Nanobody mutations at the surface of a bacterial ABM domain-containing protein

The starting design is a nanobody (VHH) modelled against a largely helical face of a bacterial ABM domain-containing protein. All structures and outcomes here come from computer prediction, and none has been checked by experiment.

Target sequence: MLVVNRFRVPLEEGETFRAELETAHVALAACVGYVDGEIGRNVDEPGLWVLTTRWENVGSYRRALSSYDVKLRAVMVLSRAIEEPSAYEPAGPGTTLNIESTRSLG

Starting design: QLQLVESGGGLVQAGGSLRLSCTASGSPFMMGWFRQGPGKEREFVANINLLDGSTYYADSVKGRFTISRDNAKNTLYLQMNSLKSEDTAVYYCAAYDRVEGWKRVWGKGTRVTVSS

Predicted complex (target, then binder):
Amino acid sequence: MLVVNRFRVPLEEGETFRAELETAHVALAACVGYVDGEIGRNVDEPGLWVLTTRWENVGSYRRALSSYDVKLRAVMVLSRAIEEPSAYEPAGPGTTLNIESTRSLG
Amino acid sequence: QLQLVESGGGLVQAGGSLRLSCTASGSPFMMGWFRQGPGKEREFVANINLLDGSTYYADSVKGRFTISRDNAKNTLYLQMNSLKSEDTAVYYCAAYDRVEGWKRVWGKGTRVTVSS
């Protein structure tokens, strides 16, 4: 399971935001079912940031986001994310596409 | 269904103060304020975590704006002090009842104009 969150942040906030996003990432990395992740900044648009994480399954990701620790330490920063679908099923060679219809995010 | 009603916008002189209000009909886990200035994209202003009352501010408003909530009235406030012309925007109340995709329920917005 791949999760991609993007953020638009004023350039002058960059160093502060980096530290905050690292703290959020550490909280996620401590959760059961976390595989790996990376923080990036767009090379052409330095106000555009990305956090990518991989999870064993969608259930482990959802449990992590609902955990008390993540809600206290990470959600305040992650809630700044661009409002867009963020969770992706694996689609590389040899995978089965399991999602057959569009889901509403509400 | 979660619904939001904002109020408190208006015209104010630079250096002045204004308080925005937002009444929620549901029980979100987080609420916040965003704003959209002329010719700009909507930007983050402040959030409050309703689990423990912790707050988080954009750098541009730290020390001048205070987000708070009256739990008895299910009402979110934004106290804006030392207002500047760059604070001129439509201010939107947002509520989060799900973490997936960081989906927000938005209010209709309230206009704040700061004159010099």
């Amino acid at each position: 399971m791949l999760v991609v969150n993007r953020f638009r942040v004023p350039l002058e906030e960059g160093e502060t935001f980096r530290a905050e996003l690292e703290t959020a990432h550490v909280a996620l990395a401590a959760c059961v079912g976390y595989v790996d992740g990376e923080i990036g900044r767009n090379v052409d648009e330095p106000g555009l940031w990305v956090l990518t994480t991989r999870w064993e399954n969608v259930g482990s990701y959802r449990r992590a986001l609902s955990s008390y620790d993540v809600k206290l330490r990470a959600v305040m920063v992650l809630s700044r994310a661009i409002e867009e679908p963020s969770a992706y099923e694996p689609a590389g060679p040899g995978t089965t596409l399991n999602i057959e219809s569009t889901r509403s995010l509400g | 269904q979660l619904q939001l009603v904002e109020s408190g916008g208006g015209l104010v002189q630079a250096g002045g103060s204004l308080r925005l209000s937002c009444t929620a009909s549901g029980s979100p886990f987080m609420m916040g304020w965003f704003r959209q200035g002329p010719g700009k994209e909507r930007e983050f202003v402040a959030n409050i975590n309703l689990l423990d009352g912790s707050t988080y501010y954009a750098d541009s408003v730290k020390g001048r704006f205070t987000i708070s909530r009256d739990n008895a009235k299910n009402t979110l406030y934004l106290q804006m002090n030392s207002l500047k012309s760059e604070d001129t925007a439509v201010y939107y109340c947002a509520a989060y009842d799900r973490v997936e995709g960081w989906k927000r329920v938005w209010g209709k917005g309230t206009r704040v104009t700061v004159s010099s």

Numbering is sequential along each chain, with no antibody scheme applied. The binder's Phe29, Met30 and Trp102 gather around target Val75, while its Asn47 hydrogen-bonds to target Ser79 and its Asn49 to the backbone of target Lys71. Farther out, binder Glu41 forms a salt bridge with target Arg8, and binder Arg104 and Trp106 hold the target loop containing Ala81 and Glu83. Each design is built from, and compared with, the best so far, called the incumbent.

Design 1 carries R98D. Binder Arg98 only grazes target Leu105. What does reversing its charge do?

Result: The design ranks higher and becomes the incumbent. Asp98 lies against target Ser66 and Lys71, with a hydrogen bond to the serine and a salt bridge to the lysine. A negative side chain probably suits the neighbouring lysine better than a positive one.

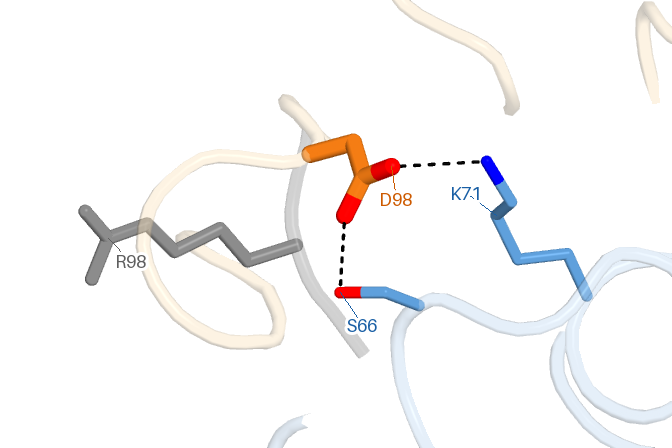
R98D is shown with target Ser66 and Lys71, the old binder laid onto the new pose, with the old side chain gray, the new one orange and target residues blue. Throughout, dashed lines are the polar contacts of just the one model drawn; the description keeps to bonds found in a majority of the models.

Design 2 carries V99D. In the incumbent, binder Val99 has no consistent contact with the target. How does another aspartate fare beside Asp98?

Result: The ranking is essentially unchanged, and Val99 stays. Asp99 finds no lasting partner either, which may be why its charge matters little.

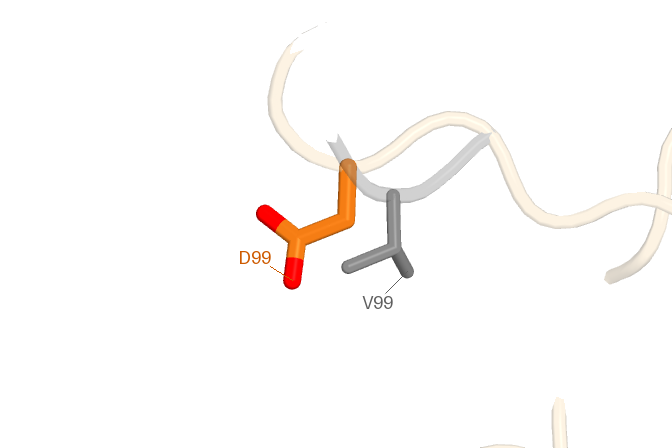
V99D is shown, with no target residue near enough to draw.

Design 3 carries E100I. Binder Glu100 now just brushes target Arg62 and Leu105. What follows when it becomes hydrophobic?

Result: The design ranks about level with the incumbent, which is kept. Ile100 makes no stable contact, and binder Asp98 lets go of target Ser66, suggesting that this hydrogen bond is dispensable.

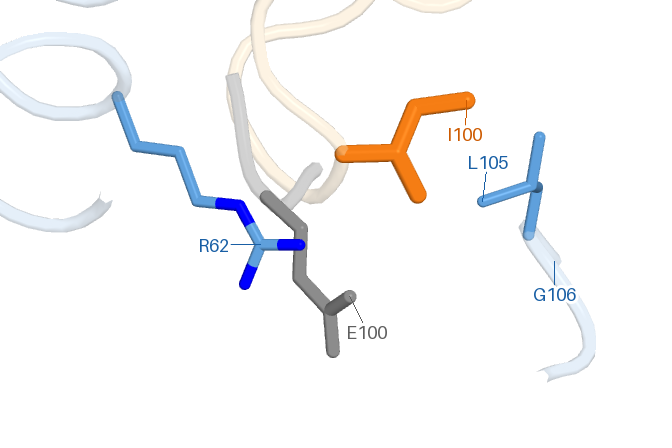
E100I is shown with target Arg62, Leu105 and Gly106.

Design 4 carries S54R. Binder Ser54, in the second antigen-binding loop, scarcely reaches target Met76. What is the effect of a long, positive side chain?

Result: The modelled interface improves, and S54R is carried forward. Arg54 hydrogen-bonds to the backbone of target Leu72, and the backbone of binder Gly101 gains a hydrogen bond to target Ser66. Arginine's length plausibly spans a gap that serine cannot.

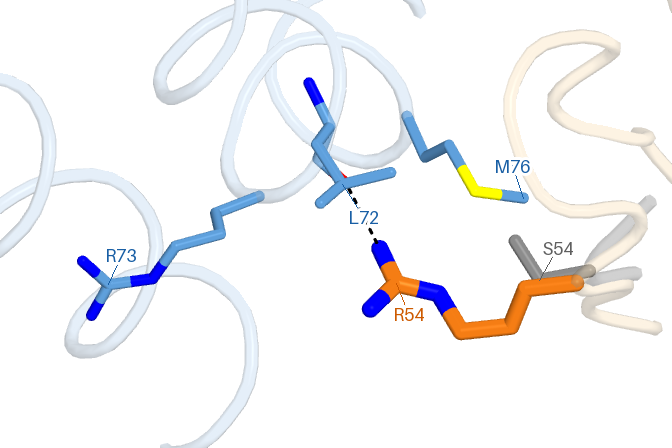
S54R is shown with target Leu72, Arg73 and Met76.

Design 5 carries I48N. Binder Ile48 has only glancing contact with target Met76. Does a polar replacement matter?

Result: This is a poorer predicted binder. Asn48 is just as marginal against Met76, and binder Trp102 even gains contact with target Ser79, so the contacts do not explain the decline. Isoleucine may help support the nanobody's own fold.

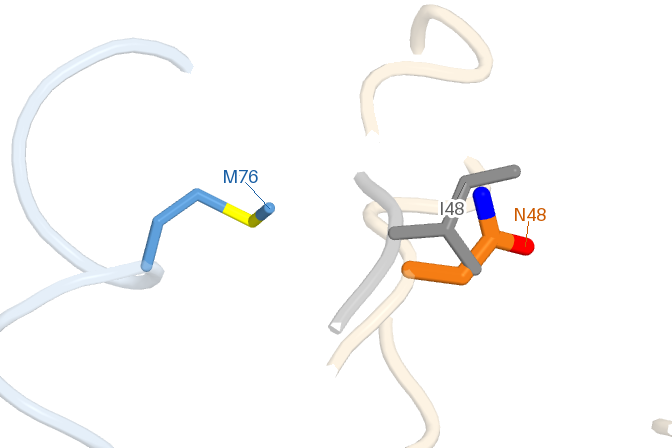
I48N is shown with target Met76.

Design 6 carries M30A/Y96Q/V99D. Binder Met30 rests on target Val75 and Met76, binder Tyr96 rests on target Ser79, and binder Val99 has no regular partner. How does the combination compare?

Result: It ranks higher, and all three mutations enter the incumbent. Ala30 keeps the Val75 contact, Gln96 meets both Val75 and Ser79, and Asp99 remains unengaged. Binder Trp102 gains contact with target Val70 and Lys71 and a hydrogen bond to the backbone of target Leu65, while binder Asp98 and Gly101 release target Ser66. Smaller side chains may let the tryptophan settle more fully, though no single mutation can be credited.

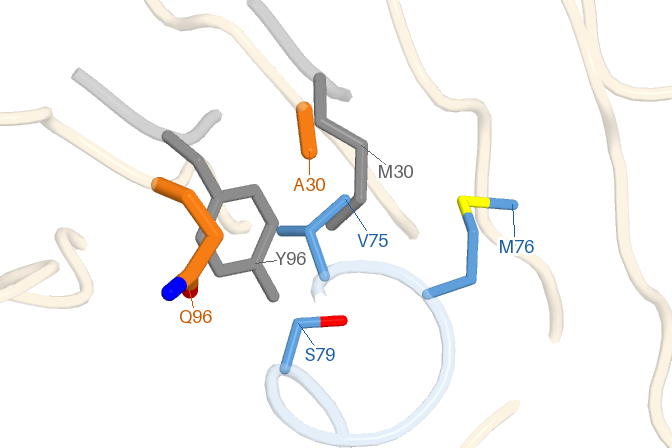
M30A and Y96Q are shown with target Val75, Met76 and Ser79.

Design 7 carries D98Y. Binder Asp98 sits against target Lys71 and forms a salt bridge with it. What happens with an aromatic ring in its place?

Result: The modelled interface deteriorates. Tyr98 has no persistent contact, and binder Trp102 loses its hydrogen bond to target Leu65 and its packing with target Val70 and Lys71. The salt bridge probably helps position this whole binder loop.

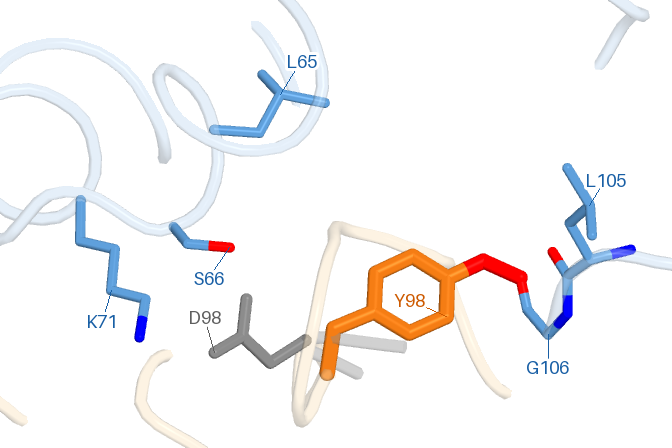
D98Y is shown with target Leu65, Ser66, Lys71, Leu105 and Gly106.

Design 8 carries D98L. Leucine resembles aspartate in shape but is uncharged. How does it fare in place of binder Asp98, the partner of target Lys71?

Result: The mutation is expected to reduce affinity, so Asp98 stays. Leu98 hydrogen-bonds to Lys71 through its own backbone, but the salt bridge is gone, and among other shifts binder Ala30 and Gln96 leave target Val75. Together with D98Y, this points to charge as the useful feature.

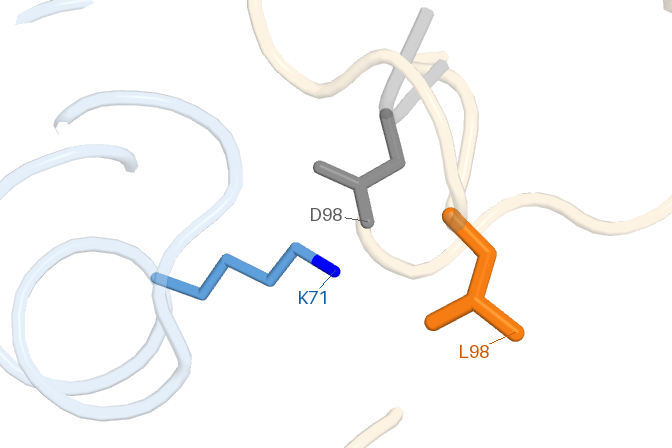
D98L is shown with target Lys71, the old binder laid onto the new pose.

Design 9 carries I48M/N49M/G101Y. Binder Asn49 hydrogen-bonds to the backbone of target Lys71 and Leu72 and leans on target Met76. Binder Ile48 and Gly101 merely skim target Met76 and Leu65, respectively. What do these replacements do together?

Result: The design ranks far lower. Met48 stays peripheral, Met49 spreads over target Lys71, Leu72, Val75 and Met76, and Tyr101 touches and hydrogen-bonds to target Arg62. Losing the asparagine's hydrogen bonds is a plausible cost, as is losing glycine's flexibility, but these cannot be separated here.

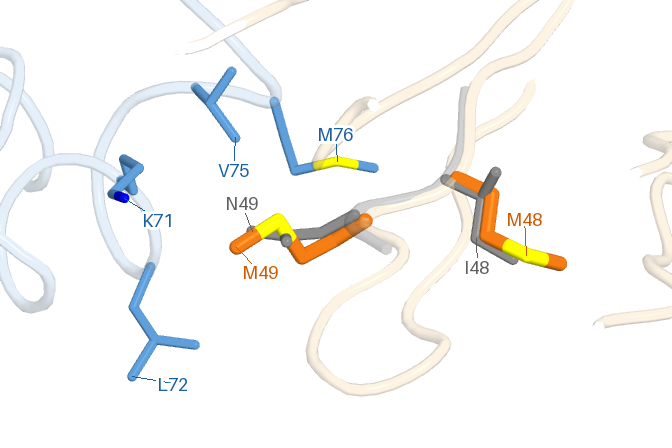
N49M and I48M are shown with target Lys71, Leu72, Val75 and Met76.

Design 10 carries N49V. What happens when only binder Asn49, with its hydrogen bonds to the target backbone at Lys71 and Leu72, is exchanged for a small hydrophobic residue?

Result: The design is a poorer predicted binder. Val49 touches target Val75, but its side chain cannot form hydrogen bonds. The position appears to need a polar group that can engage the helix backbone, which neither valine nor methionine supplies.

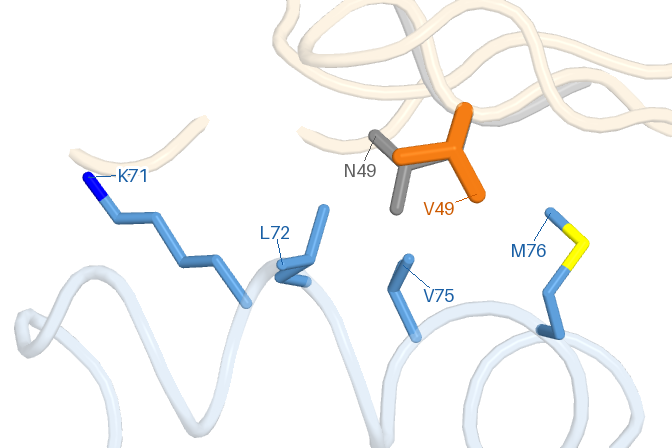
N49V is shown with target Lys71, Leu72, Val75 and Met76.

Design 11 carries N47Y/Q96Y/W102Y. Binder Asn47 hydrogen-bonds to target Ser79 and the Met76 backbone, and binder Gln96 touches target Val75 and Ser79. Binder Trp102 nestles among target Leu65, Val70, Lys71, Ala74, Val75 and Leu78. How do tyrosines serve at these sites?

Result: The design ranks lower. Tyr47 touches Met76 without the hydrogen bonds, and Tyr96 keeps only Ser79. Tyr102 retains Leu65, Val75 and Leu78, moving the hydrogen bond from the Leu65 backbone to that of Leu78. Its smaller ring probably covers the patch less well, although any of the mutations may contribute.

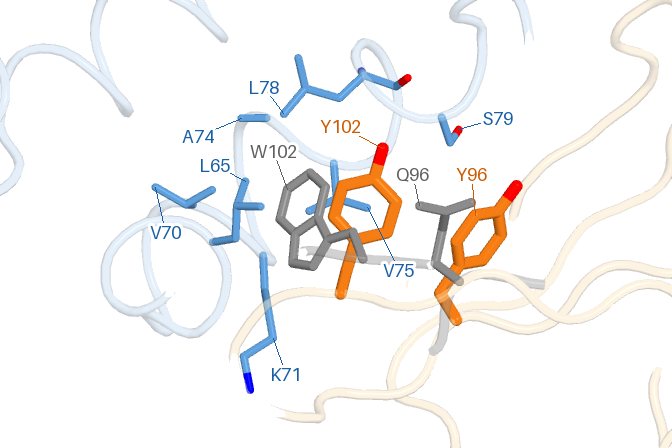
W102Y and Q96Y are shown with target Leu65, Val70, Lys71, Ala74, Val75, Leu78 and Ser79.

Design 12 carries R104V. Binder Arg104 hydrogen-bonds to the backbone of target Ser79 and Ala81, where a helix gives way to a loop. What does a short, nonpolar side chain do here?

Result: Affinity is predicted to fall. Val104 has no lasting contact, and a new salt bridge between binder Arg42 and target Glu83, among other rearrangements, does not compensate. Arginine likely suits the free backbone carbonyls typical of a helix end.

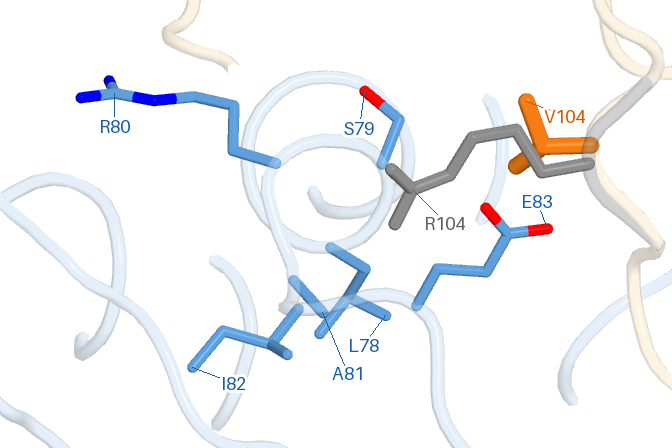
R104V is shown with target Leu78, Ser79, Arg80, Ala81, Ile82 and Glu83.

Design 13 carries L51F. Binder Leu51 lies against target Tyr68 and Lys71. How does a larger hydrophobic side chain compare?

Result: This is a far poorer predicted binder. Phe51 touches the same residues, so the contacts leave the large drop unexplained. A rigid ring may fit this site less comfortably than leucine.

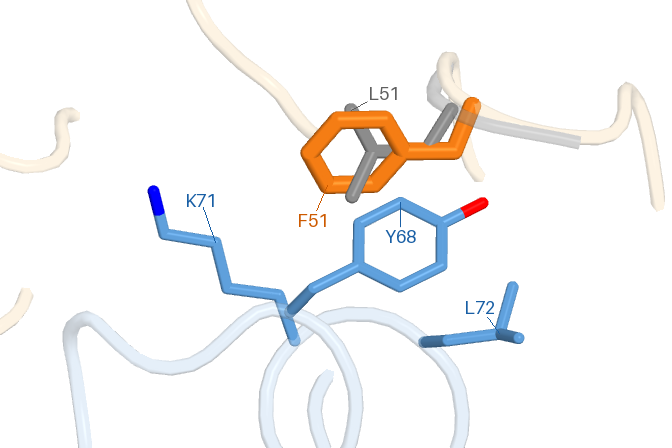
L51F is shown with target Tyr68, Lys71 and Leu72.

Design 14 carries L51D/Q96R/W102L. Binder Leu51 meets target Tyr68 and Lys71, binder Gln96 meets target Val75 and Ser79, and binder Trp102 covers the target patch around Leu65 and Leu78. What comes of introducing charges and swapping tryptophan for leucine?

Result: The design ranks far lower. It cannot be placed reliably on the target, so no new contacts can be trusted. Reduced hydrophobic packing is a reasonable suspect, but each mutation's share is unknown.

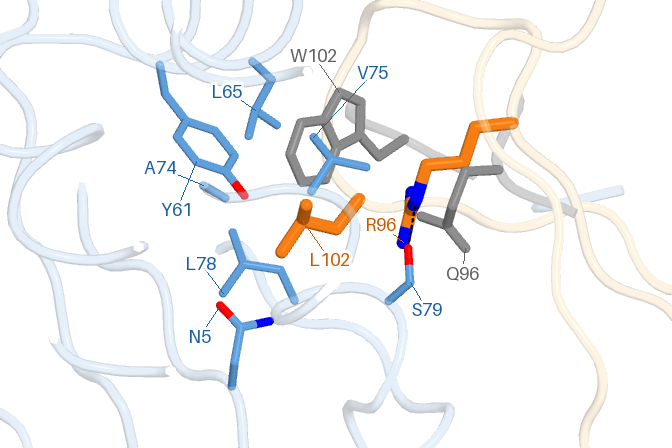
W102L and Q96R are shown with target Asn5, Tyr61, Leu65, Ala74, Val75, Leu78 and Ser79.

Design 15 carries D52T. Binder Asp52 rests on target Leu72. What is the effect of an uncharged residue beside this leucine?

Result: The modelled interface deteriorates. Thr52 still rests on Leu72, and the contacts offer no explanation. Aspartate often stabilizes turns and might help shape this binder loop.

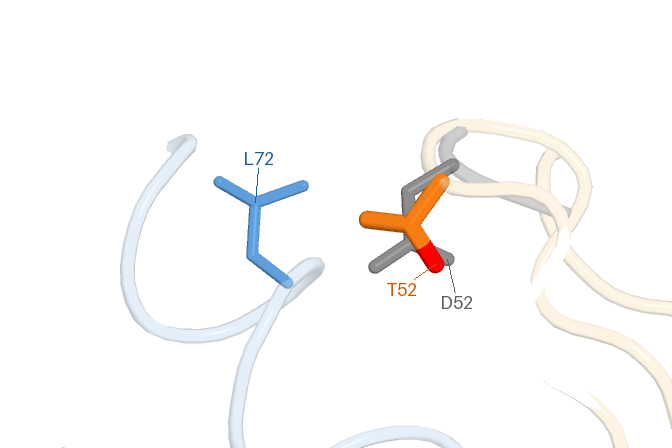
D52T is shown with target Leu72.

Design 16 carries N47Y alone. Binder Asn47 touches target Met76 and hydrogen-bonds to its backbone and to target Ser79. How does tyrosine fare without the accompanying mutations of design 11?

Result: It is expected to reduce affinity sharply. Tyr47 presses against Ser79 but makes neither hydrogen bond, suggesting that a compact amide fits where a bulky ring does not. The drop exceeds that of design 11, a reminder that effects depend on the surrounding sequence.

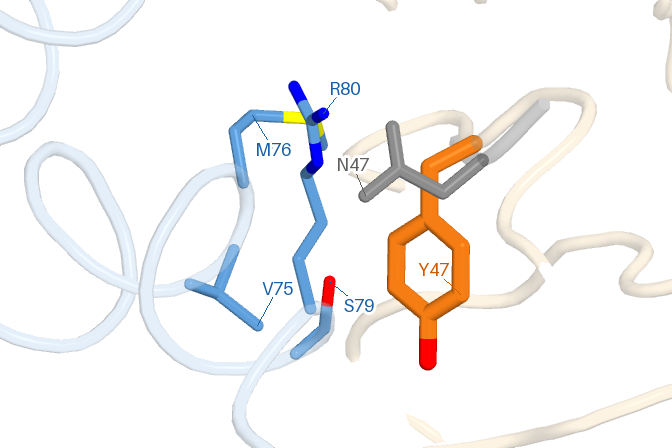
N47Y is shown with target Val75, Met76, Ser79 and Arg80.

Design 17 carries E100I on the current incumbent, where binder Glu100 forms a salt bridge with target Arg103. What does the mutation do in this setting?

Result: The ranking hardly moves, and the incumbent stands. Ile100 only brushes target Arg62. The lost salt bridge seems to contribute little, perhaps because it involves a mobile target loop.

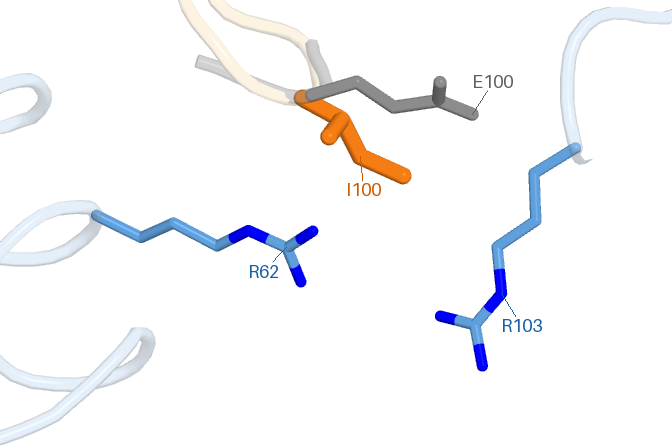
E100I is shown with target Arg62 and Arg103.

The best design overall is design 6, which carries M30A/S54R/Y96Q/R98D/V99D relative to the start. It ranks far higher than the starting design, and its interface is predicted with confidence.

Final design: QLQLVESGGGLVQAGGSLRLSCTASGSPFAMGWFRQGPGKEREFVANINLLDGRTYYADSVKGRFTISRDNAKNTLYLQMNSLKSEDTAVYYCAAQDDDEGWKRVWGKGTRVTVSS

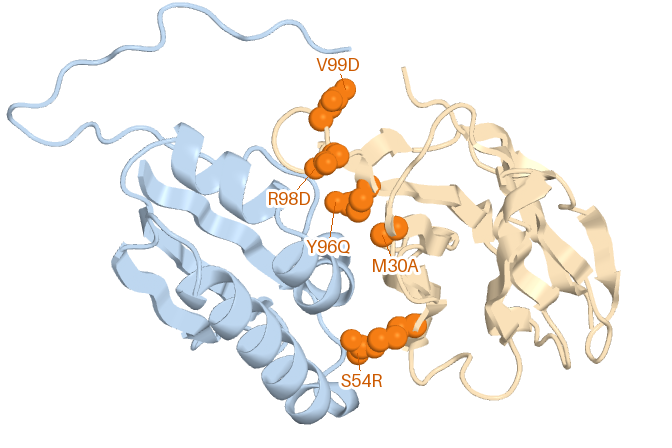
The whole final complex is shown with the target pale blue, the binder pale orange and the side chains that differ from the start as orange spheres.

The predictions favor a binder that covers the target's helical surface from Leu65 to Ser79 with both hydrophobic packing and well-placed polar groups. Single mutations support a negative charge at binder position 98 facing target Lys71, compact asparagines at 47 and 49 bonding to the helix, and arginine at 104 reaching the backbone at its end. Leucine is favored at 51, against target Tyr68 and Lys71.

Binder Trp102 makes the broadest contact, accompanied by the smaller Ala30 and Gln96, although these positions are only changed in combinations. Arginine is favored over serine at 54, even though its hydrogen bond is not seen in the final complex. Binder Ile48 and Asp52 are worth keeping despite their modest contacts, whereas positions 99 and 100 tolerate the substitutions tried.

The predictions argue against aromatic bulk at binder positions 47 and 51, uncharged replacements at 98, and hydrophobic residues at 49 and 104 that give up hydrogen bonds to the target backbone.